The target is a serine protease from Roseobacteraceae, possibly just one domain of it: MLNGLRAEAGLAPLSASSALEKAARRHARDMARRGFFAHSGSDGSDVMDRARRAGYRPCQIAENIAKGQRSVEEVVADWMTSPGHRRNMLNDGVRDYGMVRGDGNVWVLVLGRDGC

The starting binder is an antibody Fv with a heavy and a light chain: VH: EVQLQESGPSLVKPSQTLSLTCSVTGDSFEVDDFSWIRKFPGNKLEYMGYILYNGDTGYHPSLKSRISITRDTSKNQYYLQLNSVTTEDTATYYCASHSEPVWGAGTTVTVSS VL: DIVLTQSPATLSVTPGDSVSLSCRASQSIGKYLHWYQQKSHESPRLLIKYAYIRVSGIPSRFSGSGSGTDFTLSINSVETEDFGMYFCQQAKQDISTFGGGTKLEIK

Folding the sequences together gives this model.
Amino acid sequence: MLNGLRAEAGLAPLSASSALEKAARRHARDMARRGFFAHSGSDGSDVMDRARRAGYRPCQIAENIAKGQRSVEEVVADWMTSPGHRRNMLNDGVRDYGMVRGDGNVWVLVLGRDGC
Amino acid sequence: EVQLQESGPSLVKPSQTLSLTCSVTGDSFEVDDFSWIRKFPGNKLEYMGYILYNGDTGYHPSLKSRISITRDTSKNQYYLQLNSVTTEDTATYYCASHSEPVWGAGTTVTVSS
Amino acid sequence: DIVLTQSPATLSVTPGDSVSLSCRASQSIGKYLHWYQQKSHESPRLLIKYAYIRVSGIPSRFSGSGSGTDFTLSINSVETEDFGMYFCQQAKQDISTFGGGTKLEIK
Repeated sequence: MLNGLRAEAGLAPLSASSALEKAARRHARDMARRGFFAHSGSDGSDVMDRARRAGYRPCQIAENIAKGQRSVEEVVADWMTSPGHRRNMLNDGVRDYGMVRGDGNVWVLVLGRDGC
Repeated sequence: EVQLQESGPSLVKPSQTLSLTCSVTGDSFEVDDFSWIRKFPGNKLEYMGYILYNGDTGYHPSLKSRISITRDTSKNQYYLQLNSVTTEDTATYYCASHSEPVWGAGTTVTVSS
Repeated sequence: DIVLTQSPATLSVTPGDSVSLSCRASQSIGKYLHWYQQKSHESPRLLIKYAYIRVSGIPSRFSGSGSGTDFTLSINSVETEDFGMYFCQQAKQDISTFGGGTKLEIK
């Protein structure tokens, strides 16, 4: 669904990244376990810090979070109807992604490019 | 769960500036985008503009010269300023969050001399 | 600027009837269309997002369909709490627009 939306916008598809997925999963787990919902981690980390800790070497990074959506289709649709979240989804400078649905229906999408 | 409450004057004189506040409570979302929408007499809705979590704004072209949307994240408040109002600006004003689209209760503003 | 035209303006029905409300866009908006219900003295309530995705907690008698320029909100077996205004909203553009609304009223 994400790559279909990018193709409609004339953008290259993104590649799944195990490192970015690991970063996304750790943040989703942190939010669920600690009972908060924010881009800042409970340890003060941002998405750049978390991607680096997961073994990614980001030169560009972006993050969308959401809570409560019941499917990938629903959360992607919500992000695409929000100007800021849509801007991240359609960023032409990113190449990779990691996406997870964590406990409590907390969704995290991390988008990145390494090796600039 | 996000709860939104609009506040401000119910009566504004023509040519003055309308200033409204949206107070956000019960929210674990610190990085959401917000918008202002108004409903005119006769049930016509108009999307006025938005402010993104990074502070970037976008405005309806017809309002661009006289609208300002700002925020104070330390107070969990969002602000609408509409300059040079006329009777055509009489409406119910709503703020809304984007991630769980939740609308405030609305506040009715009458522009009259 | 994308114009949304809702029809009919008023729909008078008896509880138990099934109805369809129309929203037509002046240009293609894909599936980037939301449906709202608004009752008197209340804020709008989102029913359907992305043309067909029912919001959690919305009764299954509500459904949405369509893409491109023609969209439909269907209510199967209208209940007394369903009377009120219904609006469509396009979310393809950063500055969205709304339809003029359909009033669903008791016959």

Numbering is sequential along each chain. Binder residues are marked heavy or light, and all others belong to the target. Nothing here has been assayed: the structures and every effect on binding are computed.

The site is largely helical. At the start, the light chain lies along E73, E74, A77, D78, M80 and T81, while the heavy chain covers S82, P83, G84 and the loop residue H39. Binder aspartates pair with R86 and R87.

## Step 1: CDR-L2 and CDR-L3

How does binding shift, if at all, with light R54S/Q93T?

Prediction: It shifts upward, and both substitutions are carried forward.

Light 54 hydrogen-bonds to R70 through its backbone, so serine keeps the bond. Light Q93 only grazes R86, and threonine makes no lasting contact. The binder settles differently: heavy H98 gains contacts with D78, T81 and S82, while contacts at G84, M80 and T81 loosen elsewhere. Removing positive charge near R70 may help, but neither substitution is tested alone.

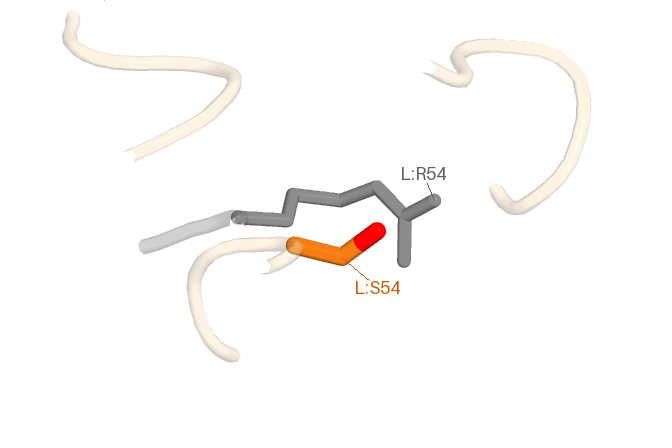
Light R54S, with no target residue near enough to draw; close-ups show the old side chain in gray, the new in orange and target residues in blue. The close-ups each come from a single predicted structure, whose polar contacts are dashed; the description keeps to bonds found in a majority of the models.

## Step 2: CDR-H1, CDR-H2 and CDR-L2

Does heavy V31I/Y50T with light Y50Q/V55I outperform the best design so far?

Prediction: No, it underperforms and is dropped.

Heavy I31 adds contacts with H39 and H85, but heavy T50 loses the tyrosine's packing on P83. Light Q50 still reaches A77 and D78 but gives up T81, and light I55 loses a marginal contact with R70. Losing the aromatic rings plausibly outweighs the gains.

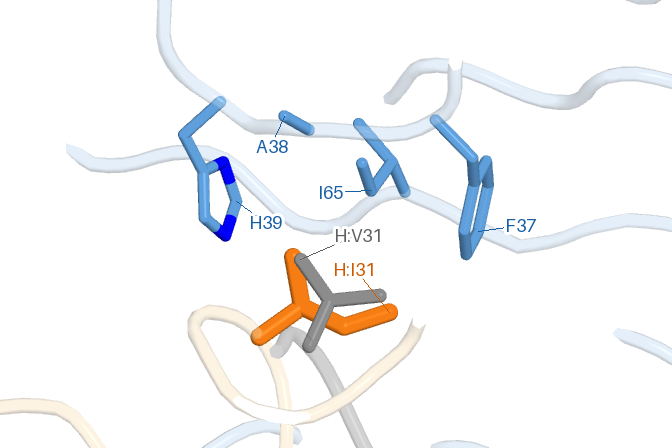
Heavy V31I beside F37, A38, H39 and I65.

## Step 3: Position 53 of each chain

How does heavy Y53E with light I53V rate as a change to binding?

Prediction: Very harmful, most likely, so it is not kept.

Heavy 53 trades packing on H85 for a hydrogen bond to H39. The shorter light V53 no longer reaches E74, and light Y52 loses its bond to E73. The lost packing could be responsible, as could placing a carboxylate near the acidic E63.

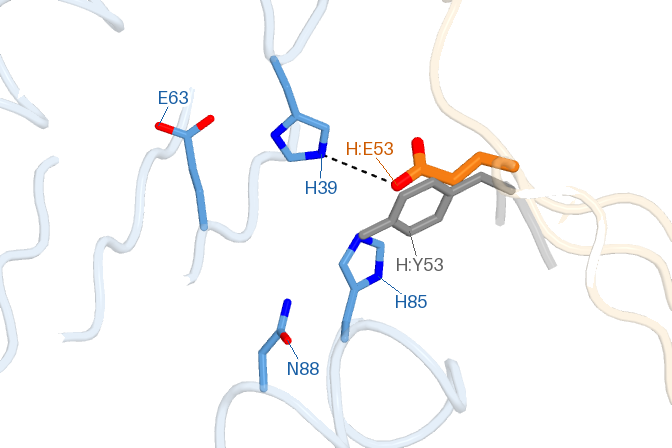
Heavy Y53E with H39, E63, H85 and N88.

## Step 4: Heavy 52

Is binding preserved with heavy L52I?

Prediction: It is preserved and improved, and this becomes the best design so far.

In CDR-H2, leucine packs on P83, whereas isoleucine covers G84 as well. Heavy D27 gains contact with F37 and heavy V31 with H39 and H85, although heavy H98 loses its hold on D78 and T81. Branching nearer the backbone may seat the heavy loops better on this surface.

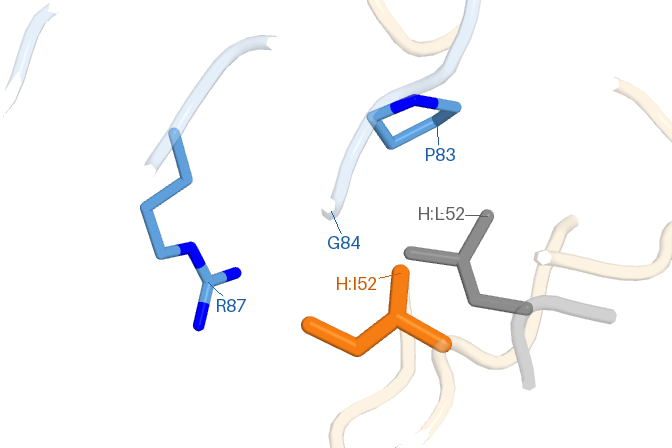
Heavy L52I near P83, G84 and R87.

## Step 5: Heavy 32 and 33

Which way does binding move with heavy D32Y/D33V?

Prediction: It moves sharply downward, and the pair is discarded.

In CDR-H1, heavy Y32 makes new contacts with H39, G84, H85 and N88. Heavy V33 packs on S82 and P83 but cannot reproduce the aspartate's hydrogen bonds to S82 and the G84 backbone. The pose changes, and the loop loses F37 and A38. The extra packing seems a poor exchange for those bonds.

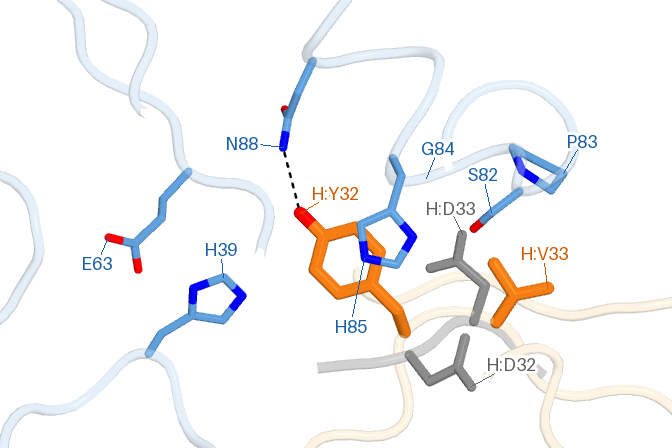
Heavy D32Y/D33V among H39, E63, S82, P83, G84, H85 and N88.

## Step 6: CDR-H2, CDR-H3, CDR-L2 and CDR-L3

Is it fair to say that heavy Y53S/P101H with light I53L/A91F beats the best design so far?

Prediction: Yes, it outperforms that design, and all four substitutions are carried forward.

Unlike the proline, heavy H101 engages the target, hydrogen-bonding to D78 and packing on T81. Light F91 adds M80 to the alanine's contact with T81 and keeps the backbone bond to R86. Light H34 gains a bond to T81, light L53 moves from E74 to E73, and heavy S53 lets go of G84. Fuller coverage around T81 is a plausible explanation, though no single substitution can take the credit.

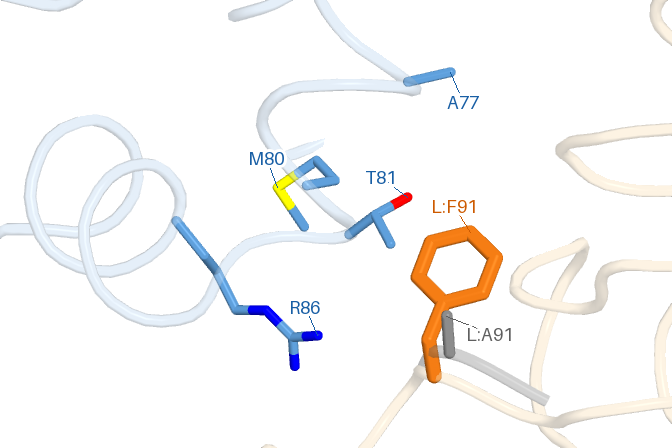
Light A91F with A77, M80, T81 and R86.

## Step 7: Arginine at heavy 50

How would you rate heavy Y50R?

Prediction: Strongly harmful, most likely, so tyrosine stays.

Arginine still packs on P83, but it brings a positive charge close to R87. Repulsion, together with the loss of a flat ring against the proline, probably accounts for the drop.

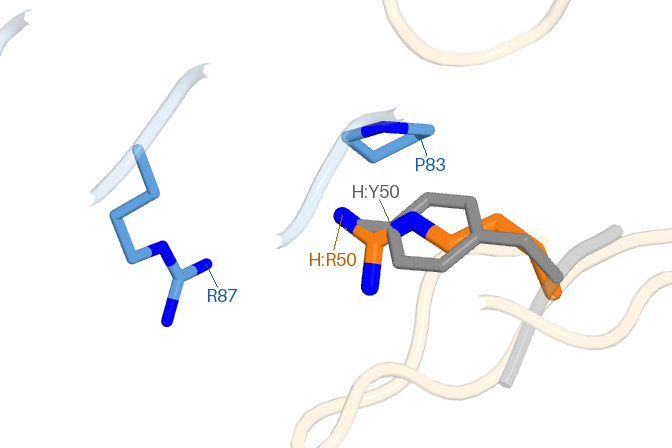
Heavy Y50R next to P83 and R87.

## Step 8: CDR-H1, CDR-L1 and CDR-L2

Does binding survive heavy E30T with light I29V/Y32F/S54L?

Prediction: Yes, it is essentially preserved, and the best design so far stands.

Light F32 keeps the packing on L5 and M80 but loses the hydroxyl's bond to E8, which appears dispensable here. Light L54 retains the backbone bond to R70. Heavy 30 remains at the fringe, and light 29 has no stable target contact in either form.

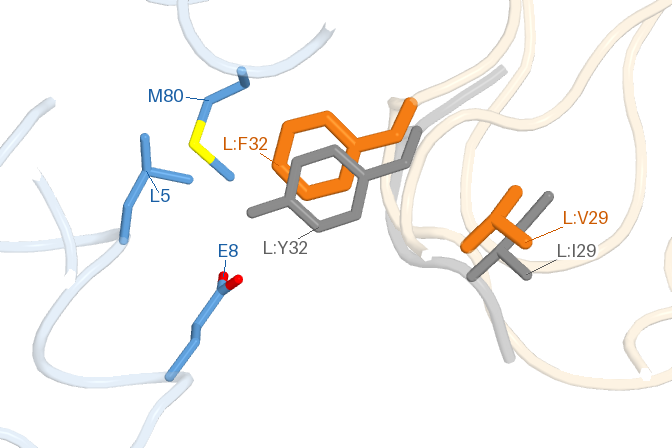
Light Y32F/I29V with L5, E8 and M80.

## Step 9: Light 49

What shift in binding, if any, comes with light K49H?

Prediction: It shifts downward, so lysine is retained.

This framework lysine forms salt bridges with E74 and D78. Histidine hydrogen-bonds to the same residues, but it is shorter and mostly uncharged at neutral pH. The acidic patch seems to favor a full positive charge.

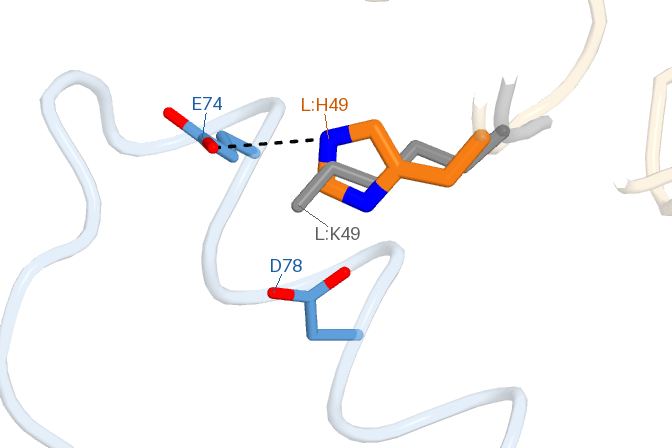
Light K49H facing E74 and D78.

## Step 10: Light 56

Does light S56N do better than the best design so far?

Prediction: No, it performs on par and is not adopted.

Serine and asparagine both just brush R70 from the edge of CDR-L2, so exchanging these small polar side chains changes little.

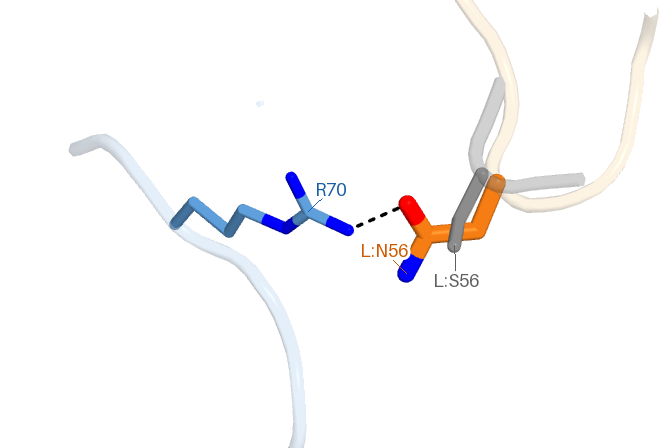
Light S56N near R70.

## Step 11: Heavy 52 and light 56

How does heavy I52A with light S56L rate?

Prediction: Neutral, most likely, and neither substitution is kept.

Heavy A52 gives up P83 and only skims G84. Light L56 stays marginal at R70, and light Y52 gains packing on E73. The contacts do not readily explain the tie. It cautions against crediting the gain in step 4 simply to more hydrophobic contact.

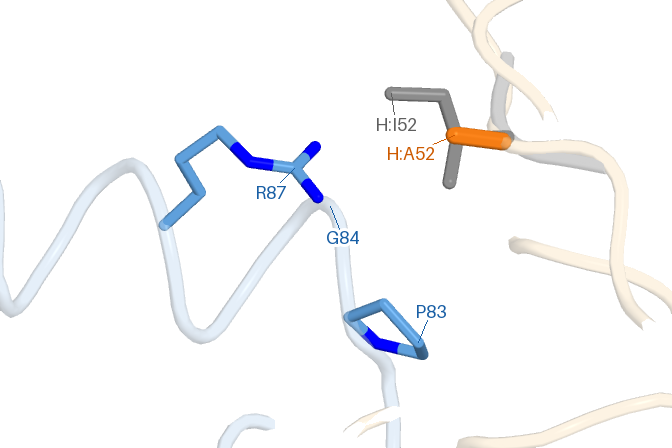
Heavy I52A with P83, G84 and R87.

## Step 12: Heavy 31 and 56

Is binding maintained with heavy V31L/D56E?

Prediction: No, it is reduced, and the pair is set aside.

Heavy E56 keeps the salt bridge to R87. Heavy L31 still packs on F37, A38, H39 and I65 but loses the backbone bond to H85. Heavy D27 also parts from F37 and K67, and light D94 from P83. Either longer side chain might nudge the loops out of place.

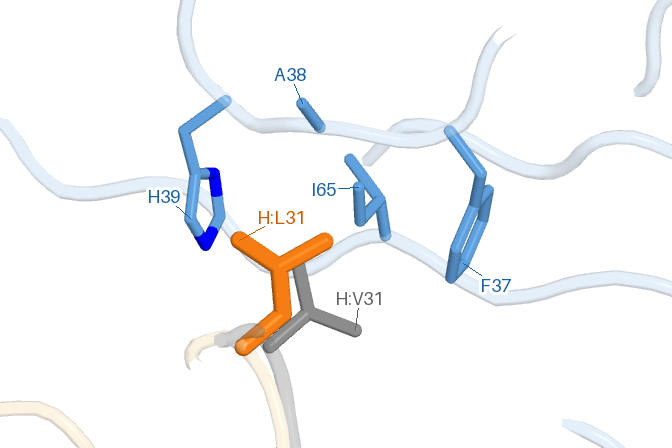
Heavy V31L against F37, A38, H39 and I65.

## Step 13: Heavy 33

Does heavy D33M shift binding, and in which direction?

Prediction: It shifts far downward, so aspartate stays.

Methionine packs on S82 and P83 but, like valine in step 5, lacks the hydrogen bonds to S82 and the G84 backbone. Heavy D32 gains contact with H85, while CDR-H1 loses F37 and K67. This lone substitution suggests that the short carboxylate anchors the loop.

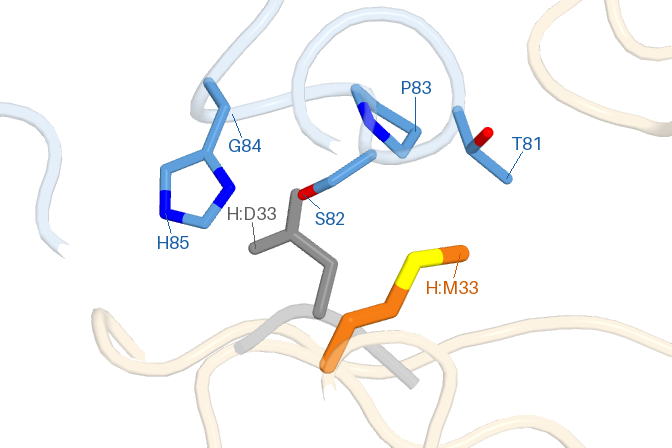
Heavy D33M with T81, S82, P83, G84 and H85.

## Step 14: Isoleucine at heavy 50

Would heavy Y50I outperform the best design so far?

Prediction: No, it underperforms and is left behind.

Isoleucine still touches P83, and light D94 even gains a salt bridge to R87, so the contacts alone do not explain the decline. Proline often stacks well on aromatic rings, and a branched aliphatic side chain may be a poorer partner.

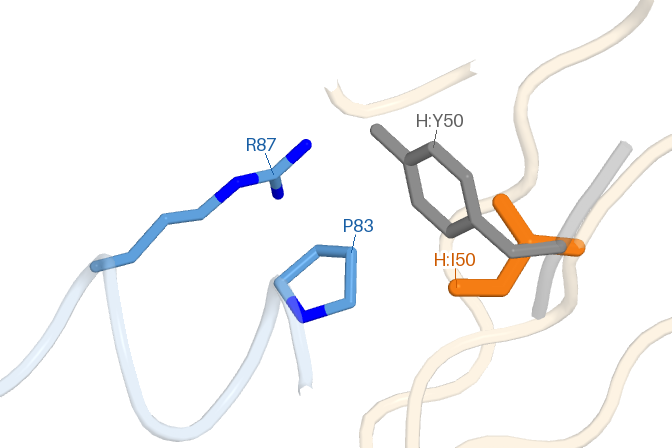
Heavy Y50I beside P83 and R87.

## Step 15: Heavy 34 and 101

What rating does heavy F34W/H101P earn?

Prediction: Harmful, most likely, and neither substitution goes forward.

Heavy 34 has no lasting target contact with either ring. Restoring proline at heavy 101 removes the bond to D78 and the packing on T81, and light H34 also loses its bond to T81. This supports a role for heavy H101, although the bulkier tryptophan could disturb the antibody internally.

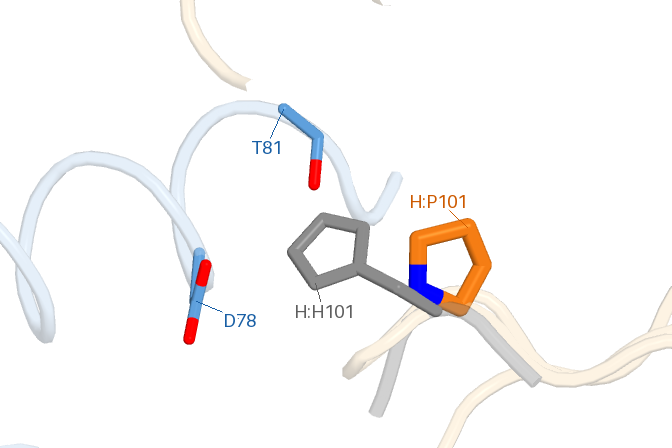
Heavy H101P with D78 and T81.

## Step 16: Phenylalanine at heavy 50

Does binding hold with heavy Y50F?

Prediction: Yes, it is essentially unchanged, and tyrosine remains.

Phenylalanine keeps a ring against P83. Since arginine and isoleucine fare worse here, as does the variant containing threonine, the ring appears to matter and the hydroxyl to be optional.

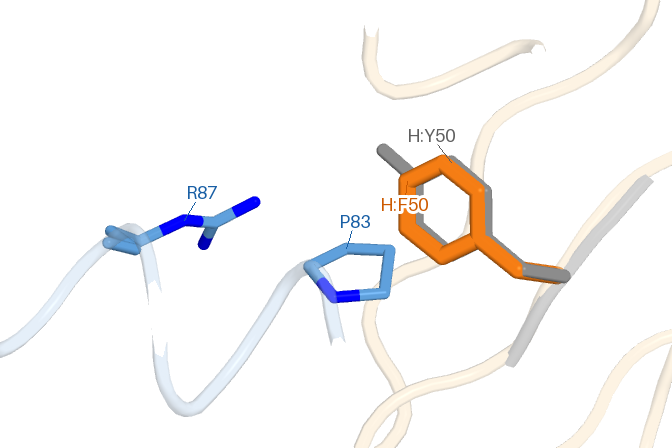
Heavy Y50F near P83 and R87.

## Step 17: CDR-H3, CDR-L1 and CDR-L2

How does binding respond to heavy S99R with light Y32I/Y52L/S56D?

Prediction: It does not shift appreciably, and the best design so far is retained.

Heavy 99 swaps packing on D78 for packing on F37. Light I32 loses L5 and E8 and only grazes M80 and T81, light L52 drops the bond to E73, and light D56 leaves R70. CDR-H1 also loses contacts with F37, K67 and H85. The tie is not explained by these contacts, and the substitutions may offset one another.

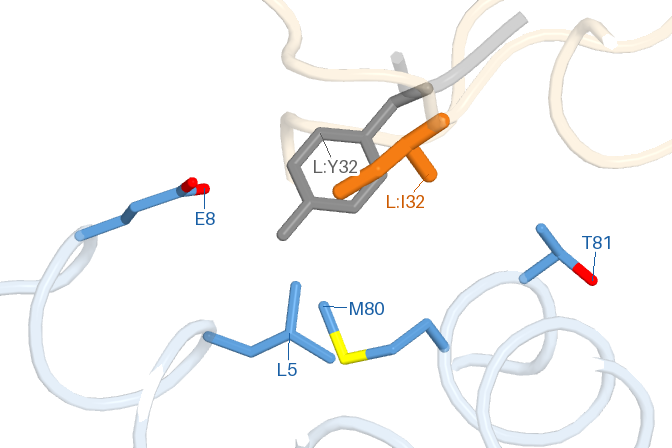
Light Y32I with L5, E8, M80 and T81.

## The resulting design

The best design overall comes from step 6 and carries heavy L52I/Y53S/P101H with light I53L/R54S/A91F/Q93T. It is predicted to bind far better than the start, with a confidently modelled interface.

Its sequence is: VH: EVQLQESGPSLVKPSQTLSLTCSVTGDSFEVDDFSWIRKFPGNKLEYMGYIISNGDTGYHPSLKSRISITRDTSKNQYYLQLNSVTTEDTATYYCASHSEHVWGAGTTVTVSS VL: DIVLTQSPATLSVTPGDSVSLSCRASQSIGKYLHWYQQKSHESPRLLIKYAYLSVSGIPSRFSGSGSGTDFTLSINSVETEDFGMYFCQQFKTDISTFGGGTKLEIK

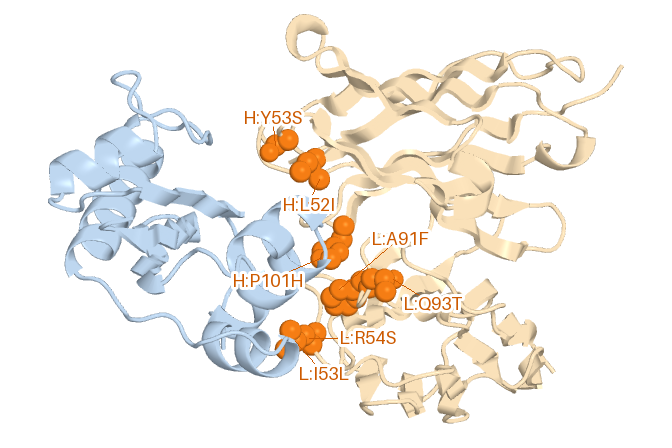
The whole final complex, with the target in pale blue, the binder in pale orange and side chains that differ from the start as orange spheres.

## What does this target want from a binder?

The predictions favor a close fit along the stretch from E74 to R87. The clearest preferences are aspartate at heavy 33 to hydrogen-bond with S82 and G84, an aromatic ring at heavy 50 against P83, and positively charged lysine at light 49 for E74 and D78.

The favored design also covers D78, M80 and T81 with heavy H101 and light F91, though their individual contributions are uncertain. It keeps a compact valine at heavy 31, and aspartates at heavy 56 and light 94 for R87 and R86. Isoleucine is preferred to leucine at heavy 52, while light 32, 54 and 56 appear tolerant.

The predictions argue against positive charge at heavy 50 near R87, a nonaromatic residue in that position, a hydrophobic one at heavy 33, and any weakening of the charge at light 49.